Researcher: How can a binder cover a surface where exposed hydrophobic side chains sit among charged ones that are costly to take out of water? That is the problem at this site on the tail fiber assembly protein from the Citrobacter freundii complex.

The target sequence is: IKPDDNGYPVASEPVIDYVATAEAERTSRMSVATLRINNLVEAQDDGDIADAELAELTTLREYRTKLRRLDVSNAPDVEWPAYPA

The starting minibinder, of 66 residues, is: HRDRELEILQEFIERQLDFYREALGDDPEEFEQHIDFLYDFLRQRYPGYRRYLFYFFFYFRYEFLQ

A model of the two together, with the target as the first chain:
């Protein structure tokens, strides 16, 4: 047995859980989208939102819905929606 | 295989970092916070890869967050 990774026991670790990793990826992308959505809603509430930002808000909501509906059970073969530019 | 697992982990990290650049590139504080979260998550989830993760994120921060 080779304790090459700073002595951590590698053989006792679970096999890479691709579904759990994809779930974390989806959650992270949803969190980032929600952060930006909330900032845009605050600008809208303040009357300080540009037309481009209003369009961005719409596309971000669609993106977050795509993420929420995304089937990650076939990870690592997941078709990730592109972040709206 | 060990090599297969590392490739998948590396692809996941690279995909997430590319996403953060795209989504948070205009917000350095949020960008760094999400990189820190990703690093902490992976260290806890995949403890057998901590040495790899440490060096990967060390060089990433050195090259891209200067």
């Amino acid at each position: 047995i080779k304790p090459d990774d700073n002595g951590y026991p590698v053989a006792s670790e679970p096999v890479i859980d691709y579904v759990a990793t994809a779930e974390a990826e989806r959650t992270s992308r949803m969190s980032v989208a929600t952060l930006r959505i909330n900032n845009l809603v605050e600008a809208q509430d303040d009357g300080d939102i540009a037309d481009a930002e209003l369009a961005e808000l719409t596309t971000l909501r669609e993106y977050r819905t795509k993420l929420r509906r995304l089937d990650v059970s076939n990870a690592p073969d997941v078709e990730w929606p592109a972040y709206p530019a | 295989h060990r090599d297969r697992e590392l490739e998948i982990l590396q692809e996941f990290i690279e995909r997430q970092l590319d996403f953060y650049r795209e989504a948070l590139g205009d917000d350095p504080e949020e960008f760094e916070q999400h990189i820190d979260f990703l690093y902490d998550f992976l260290r806890q989830r995949y403890p057998g890869y901590r040495r790899y993760l440490f060096y990967f994120f060390f060089y990433f921060r050195y090259e891209f967050l200067q």

Modeller: Every structure and binding outcome here comes from computation, not experiment. The binder's first helix runs from target Ile16 and Tyr18, past the charged Glu25 and Arg29, to Val32 and Tyr83. Its second helix and the following loop add contacts alongside.

Researcher: What does E5G do in the first helix?

Modeller: It is predicted to be tolerated, without a gain, so the starting sequence remains the working design. Binder Glu5 rests against target Ile16, whereas glycine only grazes Ile16 and Tyr18. Binder Tyr49 picks up target Pro14, which may compensate.

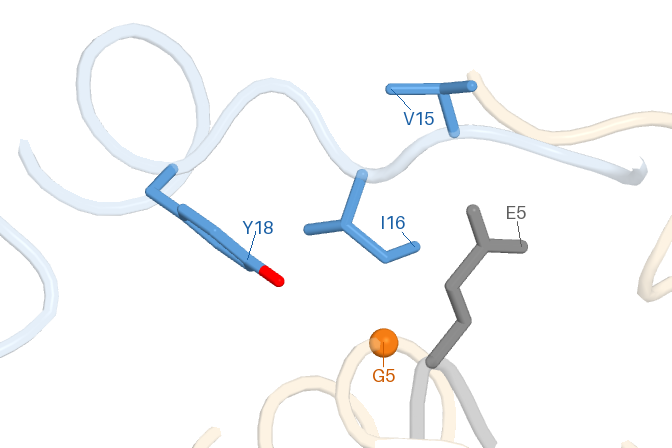
E5G near target Val15, Ile16 and Tyr18, with the old side chain gray, the new orange and target residues blue. These views use one predicted model apiece and draw its polar contacts as dashes; some don't hold up in repeat predictions, and the text doesn't count them.

Researcher: And F19W, further along that helix?

Modeller: Predicted affinity decreases. Binder Phe19 nestles among target Arg29, Val32, Tyr63 and Tyr83. The mutant cannot be placed reliably, so it is only an inference that tryptophan is too bulky there.

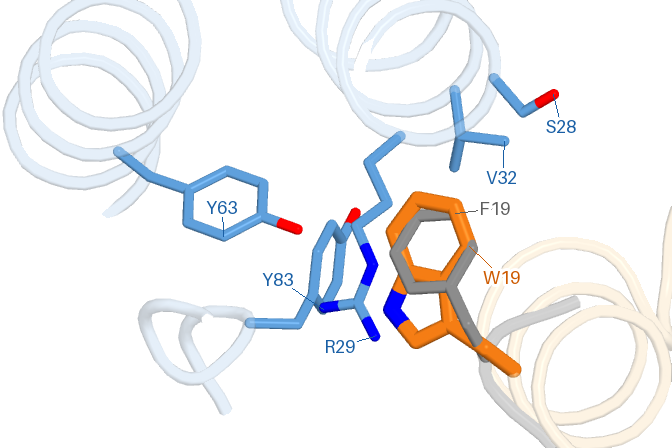
F19W with target Ser28, Arg29, Val32, Tyr63 and Tyr83.

Researcher: What about the pair R15E/Y46F?

Modeller: It is predicted to be damaging, and the binding geometry becomes uncertain. In the working design, Arg15 forms a salt bridge with target Glu25, though near the like-charged Arg29, while the binder's loop residue Tyr46 touches target Ile16 and hydrogen-bonds to Thr21. Glutamate could repel Glu25, and phenylalanine lacks the bonding hydroxyl, so either mutation could be responsible.

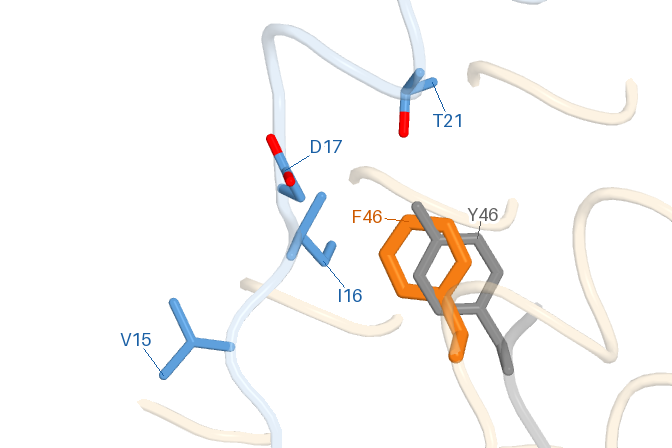
Y46F with target Val15, Ile16, Asp17 and Thr21.

Researcher: How does E5D fare?

Modeller: Predicted affinity increases, making this the working design. Binder Asp5 still meets target Ile16 and adds a hydrogen bond to Tyr18. That bond may outweigh binder Glu30 losing contact with target Leu35.

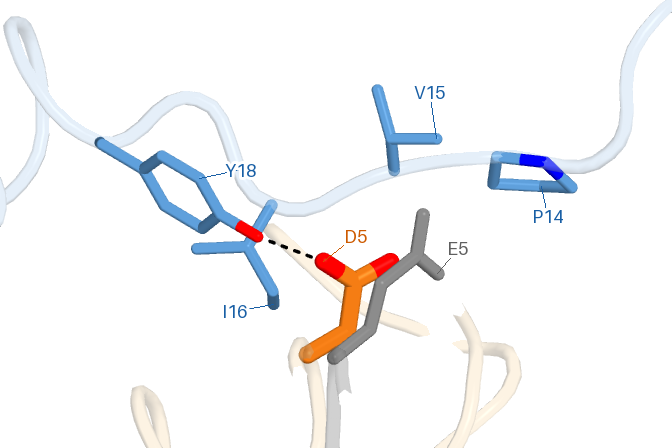
E5D with target Pro14, Val15, Ile16 and Tyr18.

Researcher: What happens with F12V/R45Q?

Modeller: The pair is predicted to be advantageous and is carried forward. In the binder's first helix, Val12 covers target Thr21 and Glu25 as phenylalanine does. In the second, Gln45 gives up arginine's salt bridge to target Asp17 and merely brushes that region. Binder Gln16 also loses its hydrogen bond to target Ser28. These contacts don't explain the gain, and neither mutation can be credited alone.

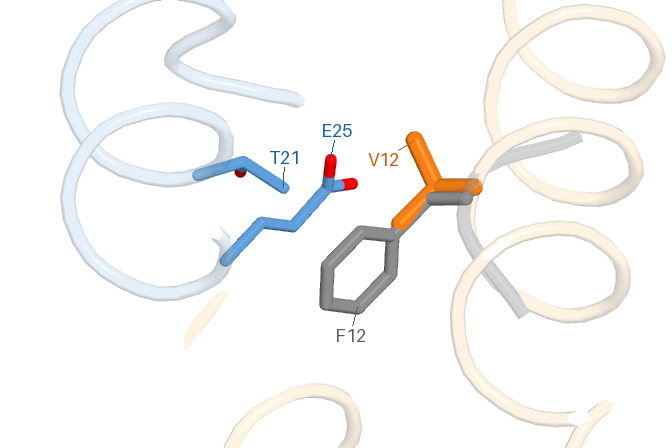
F12V with target Thr21 and Glu25.

Researcher: And D5E, which restores the original glutamate?

Modeller: Predicted affinity increases, so Glu5 returns to the working design. It keeps the contact with target Ile16 but lacks the bond to Tyr18. The preference between these acids apparently depends on the rest of the binder, now carrying Val12 and Gln45, and that bond alone cannot decide it.

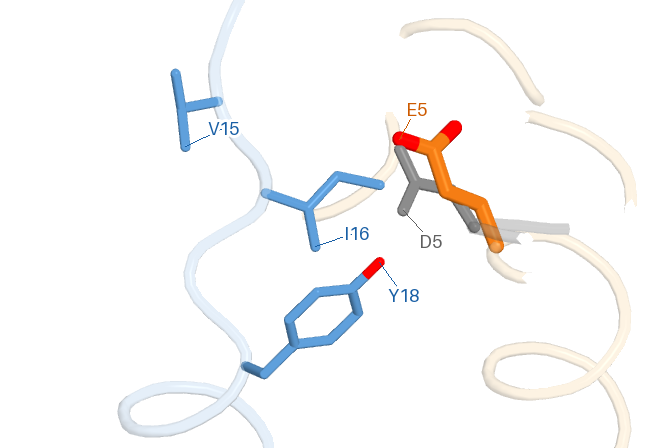
D5E with target Val15, Ile16 and Tyr18.

Researcher: What does E22G do?

Modeller: It is predicted to be damaging. Either residue only skims target Tyr83, so contacts offer little explanation. Glycine's flexibility may weaken this part of the binder's first helix.

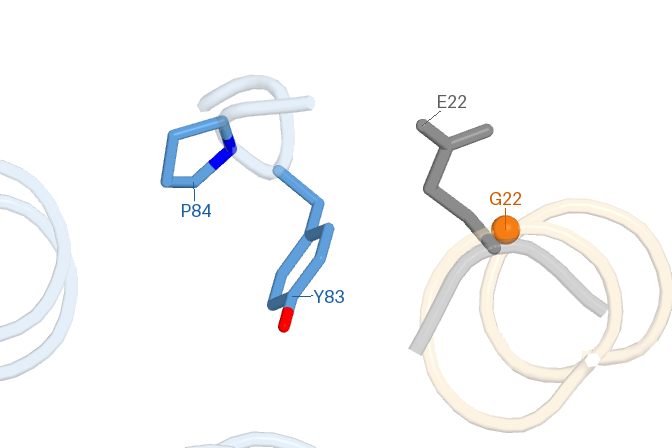
E22G with target Tyr83 and Pro84.

Researcher: How about F19Y/Q45E?

Modeller: Predicted affinity decreases sharply, and no dependable complex emerges. Tyrosine would bring a hydroxyl into binder Phe19's largely hydrophobic surroundings, while glutamate would replace the loosely contacting Gln45 with a negative charge near target Asp17. Both are plausible costs, but they cannot be separated.

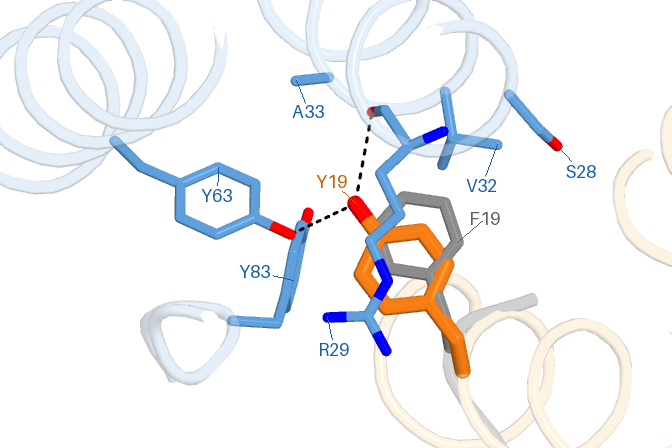
F19Y with target Ser28, Arg29, Val32, Ala33, Tyr63 and Tyr83.

Researcher: And F19I by itself?

Modeller: It is predicted to be severely damaging, with the binder's placement unresolved. A branched aliphatic side chain probably cannot reproduce the fit of a flat ring among target Arg29, Val32, Tyr63 and Tyr83. Taken with tryptophan, this suggests that size and shape both matter.

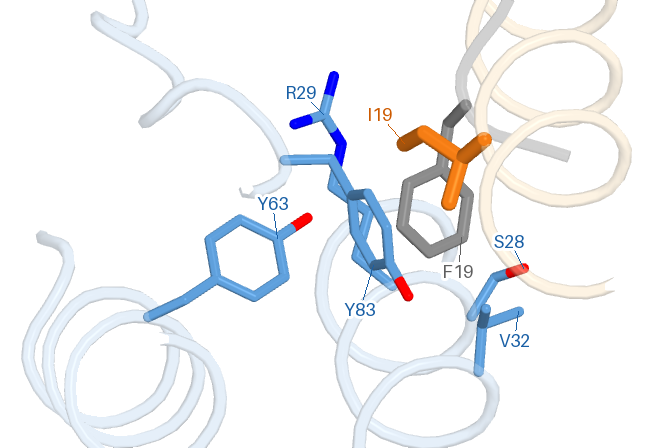
F19I with target Ser28, Arg29, Val32, Tyr63 and Tyr83.

Researcher: What comes of L24F, toward the end of the first helix?

Modeller: Predicted affinity decreases. Phenylalanine lies against target Val32 as leucine does, but binder Phe19 loses target Tyr63, binder Tyr20 its hydrogen bond to target Ser28, and binder Glu30 its contact with target Leu35. Accommodating the ring seems to disturb the neighbours.

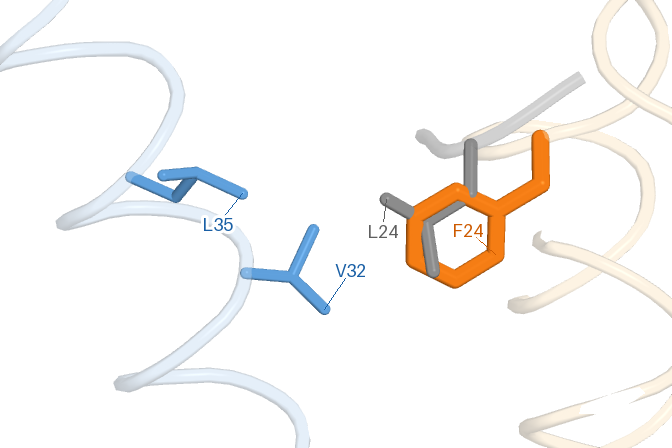
L24F with target Val32 and Leu35.

Researcher: What about E5L?

Modeller: This mutation is predicted to be strongly damaging. Leucine preserves the contact with target Ile16, while binder Phe37 gains target Ser28 and binder Tyr46 bonds to target Thr21. Nothing there accounts for the loss, but a hydrophobic neighbour evidently need not call for a hydrophobic partner.

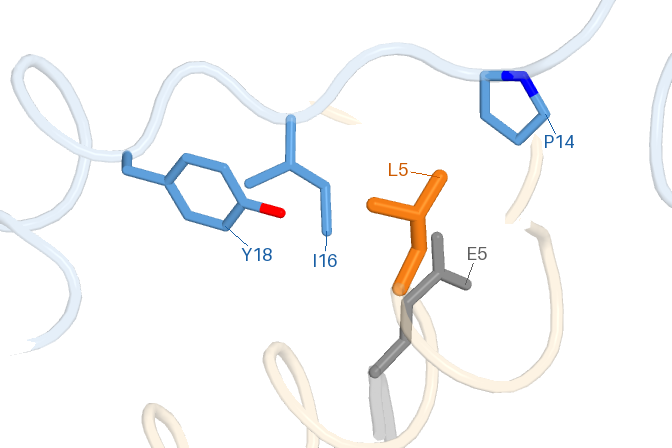
E5L with target Pro14, Ile16 and Tyr18.

Researcher: How does Y46M fare in the loop?

Modeller: There is a large decrease in predicted affinity. Binder Tyr46 leans on target Ile16, and methionine reaches both Ile16 and Thr21. The added contact doesn't explain the result; perhaps the rigid ring supports the loop better than a flexible chain.

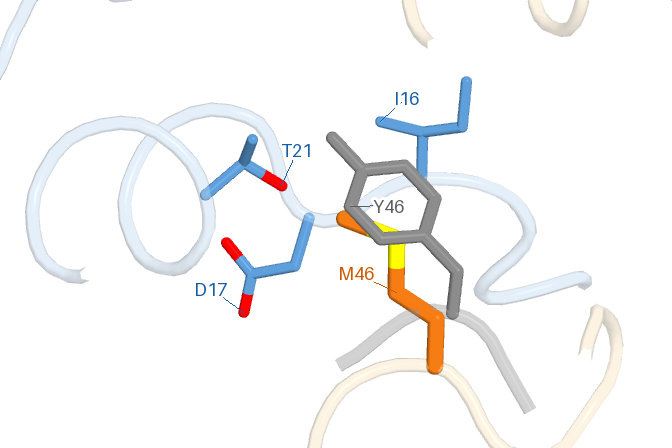
Y46M with target Ile16, Asp17 and Thr21, the old binder overlaid on the new pose.

Researcher: And L24M?

Modeller: It is predicted to be very damaging. Methionine scarcely reaches target Val32, and the binder shifts, although its Tyr46 gains a hydrogen bond to target Thr21. Since phenylalanine also falls short, leucine's compact branching may be what seats this end of the helix.

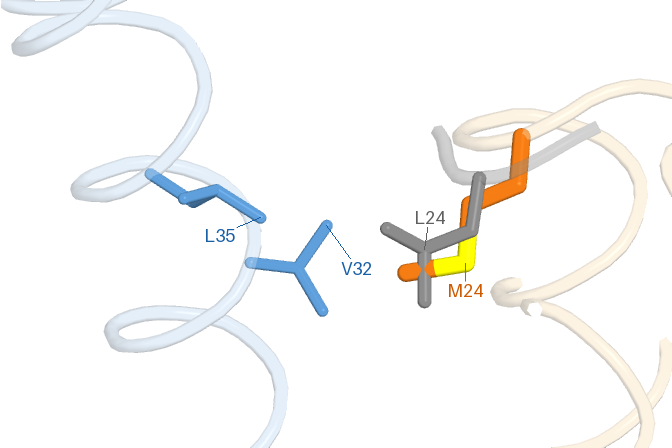
L24M with target Val32 and Leu35.

Researcher: What does F41M do in the second helix?

Modeller: It is predicted to be advantageous and joins the working design. Binder Met41 retains the ring's contacts with target Thr21 and Ala24, and binder Phe37 now meets target Ser28. A slimmer, flexible side chain may let the helix settle against these small residues.

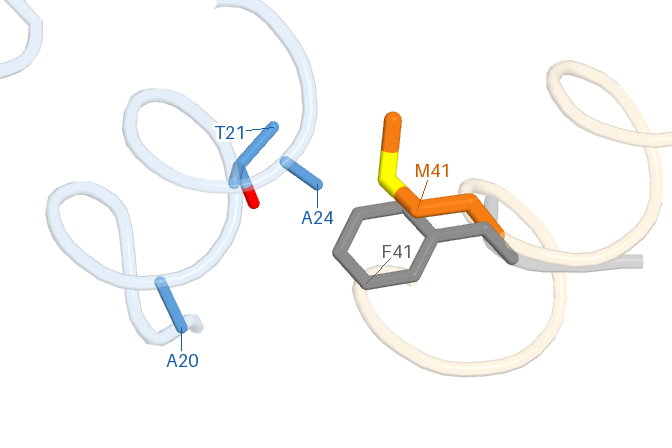
F41M with target Ala20, Thr21 and Ala24.

Researcher: And I8F, in the first helix?

Modeller: Predicted affinity decreases steeply. Binder Ile8 sits against target Tyr18 and Pro76, and phenylalanine adds Thr21, to which binder Tyr46 also bonds. However, binder Met41 loses target Thr21, binder Phe37 loses target Ser28, and the backbone hydrogen bond between binder Arg15 and target Arg29 disappears. The ring may be wedging the surfaces apart.

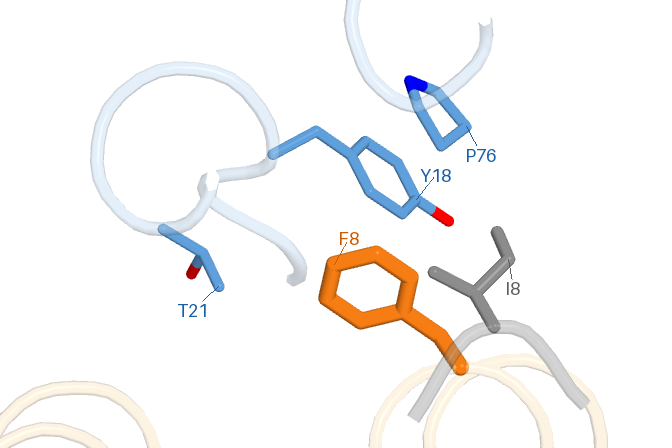
I8F with target Tyr18, Thr21 and Pro76.

Researcher: What happens with H34N, in the second helix?

Modeller: Predicted affinity increases, and the mutation is kept. Binder His34 presses on target Val32, whereas asparagine only grazes Ser28 and Val32. Reduced contact is no obvious explanation, though the smaller polar residue might relieve crowding.

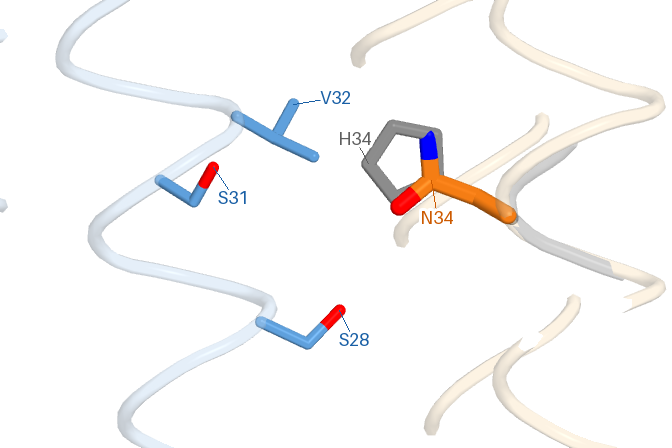
H34N with target Ser28, Ser31 and Val32.

Researcher: How about L42Y, in the same helix?

Modeller: It is predicted to be highly damaging. Binder Leu42 has only marginal contact with target Thr21, and the mutant has no trustworthy bound arrangement. Tyrosine might crowd the interface or upset the binder's own packing.

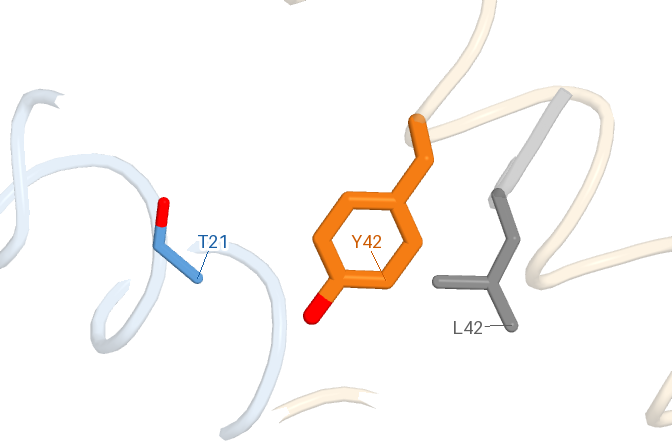
L42Y with target Thr21.

Researcher: Which design comes out best overall?

Modeller: The one carrying F12V/H34N/F41M/R45Q, with a confidently modelled interface and predicted affinity far above the start. Its sequence is: HRDRELEILQEVIERQLDFYREALGDDPEEFEQNIDFLYDMLRQQYPGYRRYLFYFFFYFRYEFLQ

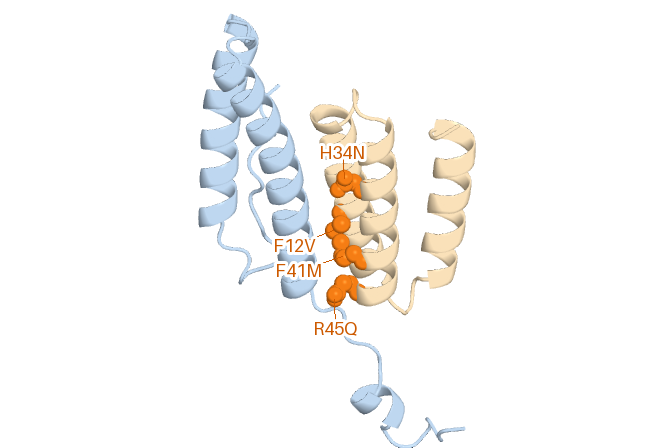
The final complex, with the target pale blue, the binder pale orange and side chains that differ from the start as orange spheres.

Researcher: So what does this target want from a binder?

Modeller: The predictions favor closely fitted hydrophobic side chains along the binder's first helix: Ile8 against target Tyr18 and Pro76, Phe19 among target Arg29, Val32, Tyr63 and Tyr83, and Leu24 against target Val32. Between them, binder Arg15 pairs with target Glu25, while binder Gln16 and Tyr20 hydrogen-bond to target Arg29 and Ser28, respectively, though no mutant isolates these polar roles.

Beside target Ile16, they favor an acidic residue at binder position 5 and tyrosine at 46. In the second helix, they favor flexible Met41 and small, polar Asn34, while binder Val12 and Gln45 are supported only as a pair.

They argue against larger rings at binder positions 8, 19, 24 and 42, isoleucine at 19, methionine at 24 or 46, leucine at 5 and glycine at 22. Added contacts alone are a poor guide to predicted affinity here, so judge each side chain by how the whole interface fits around it.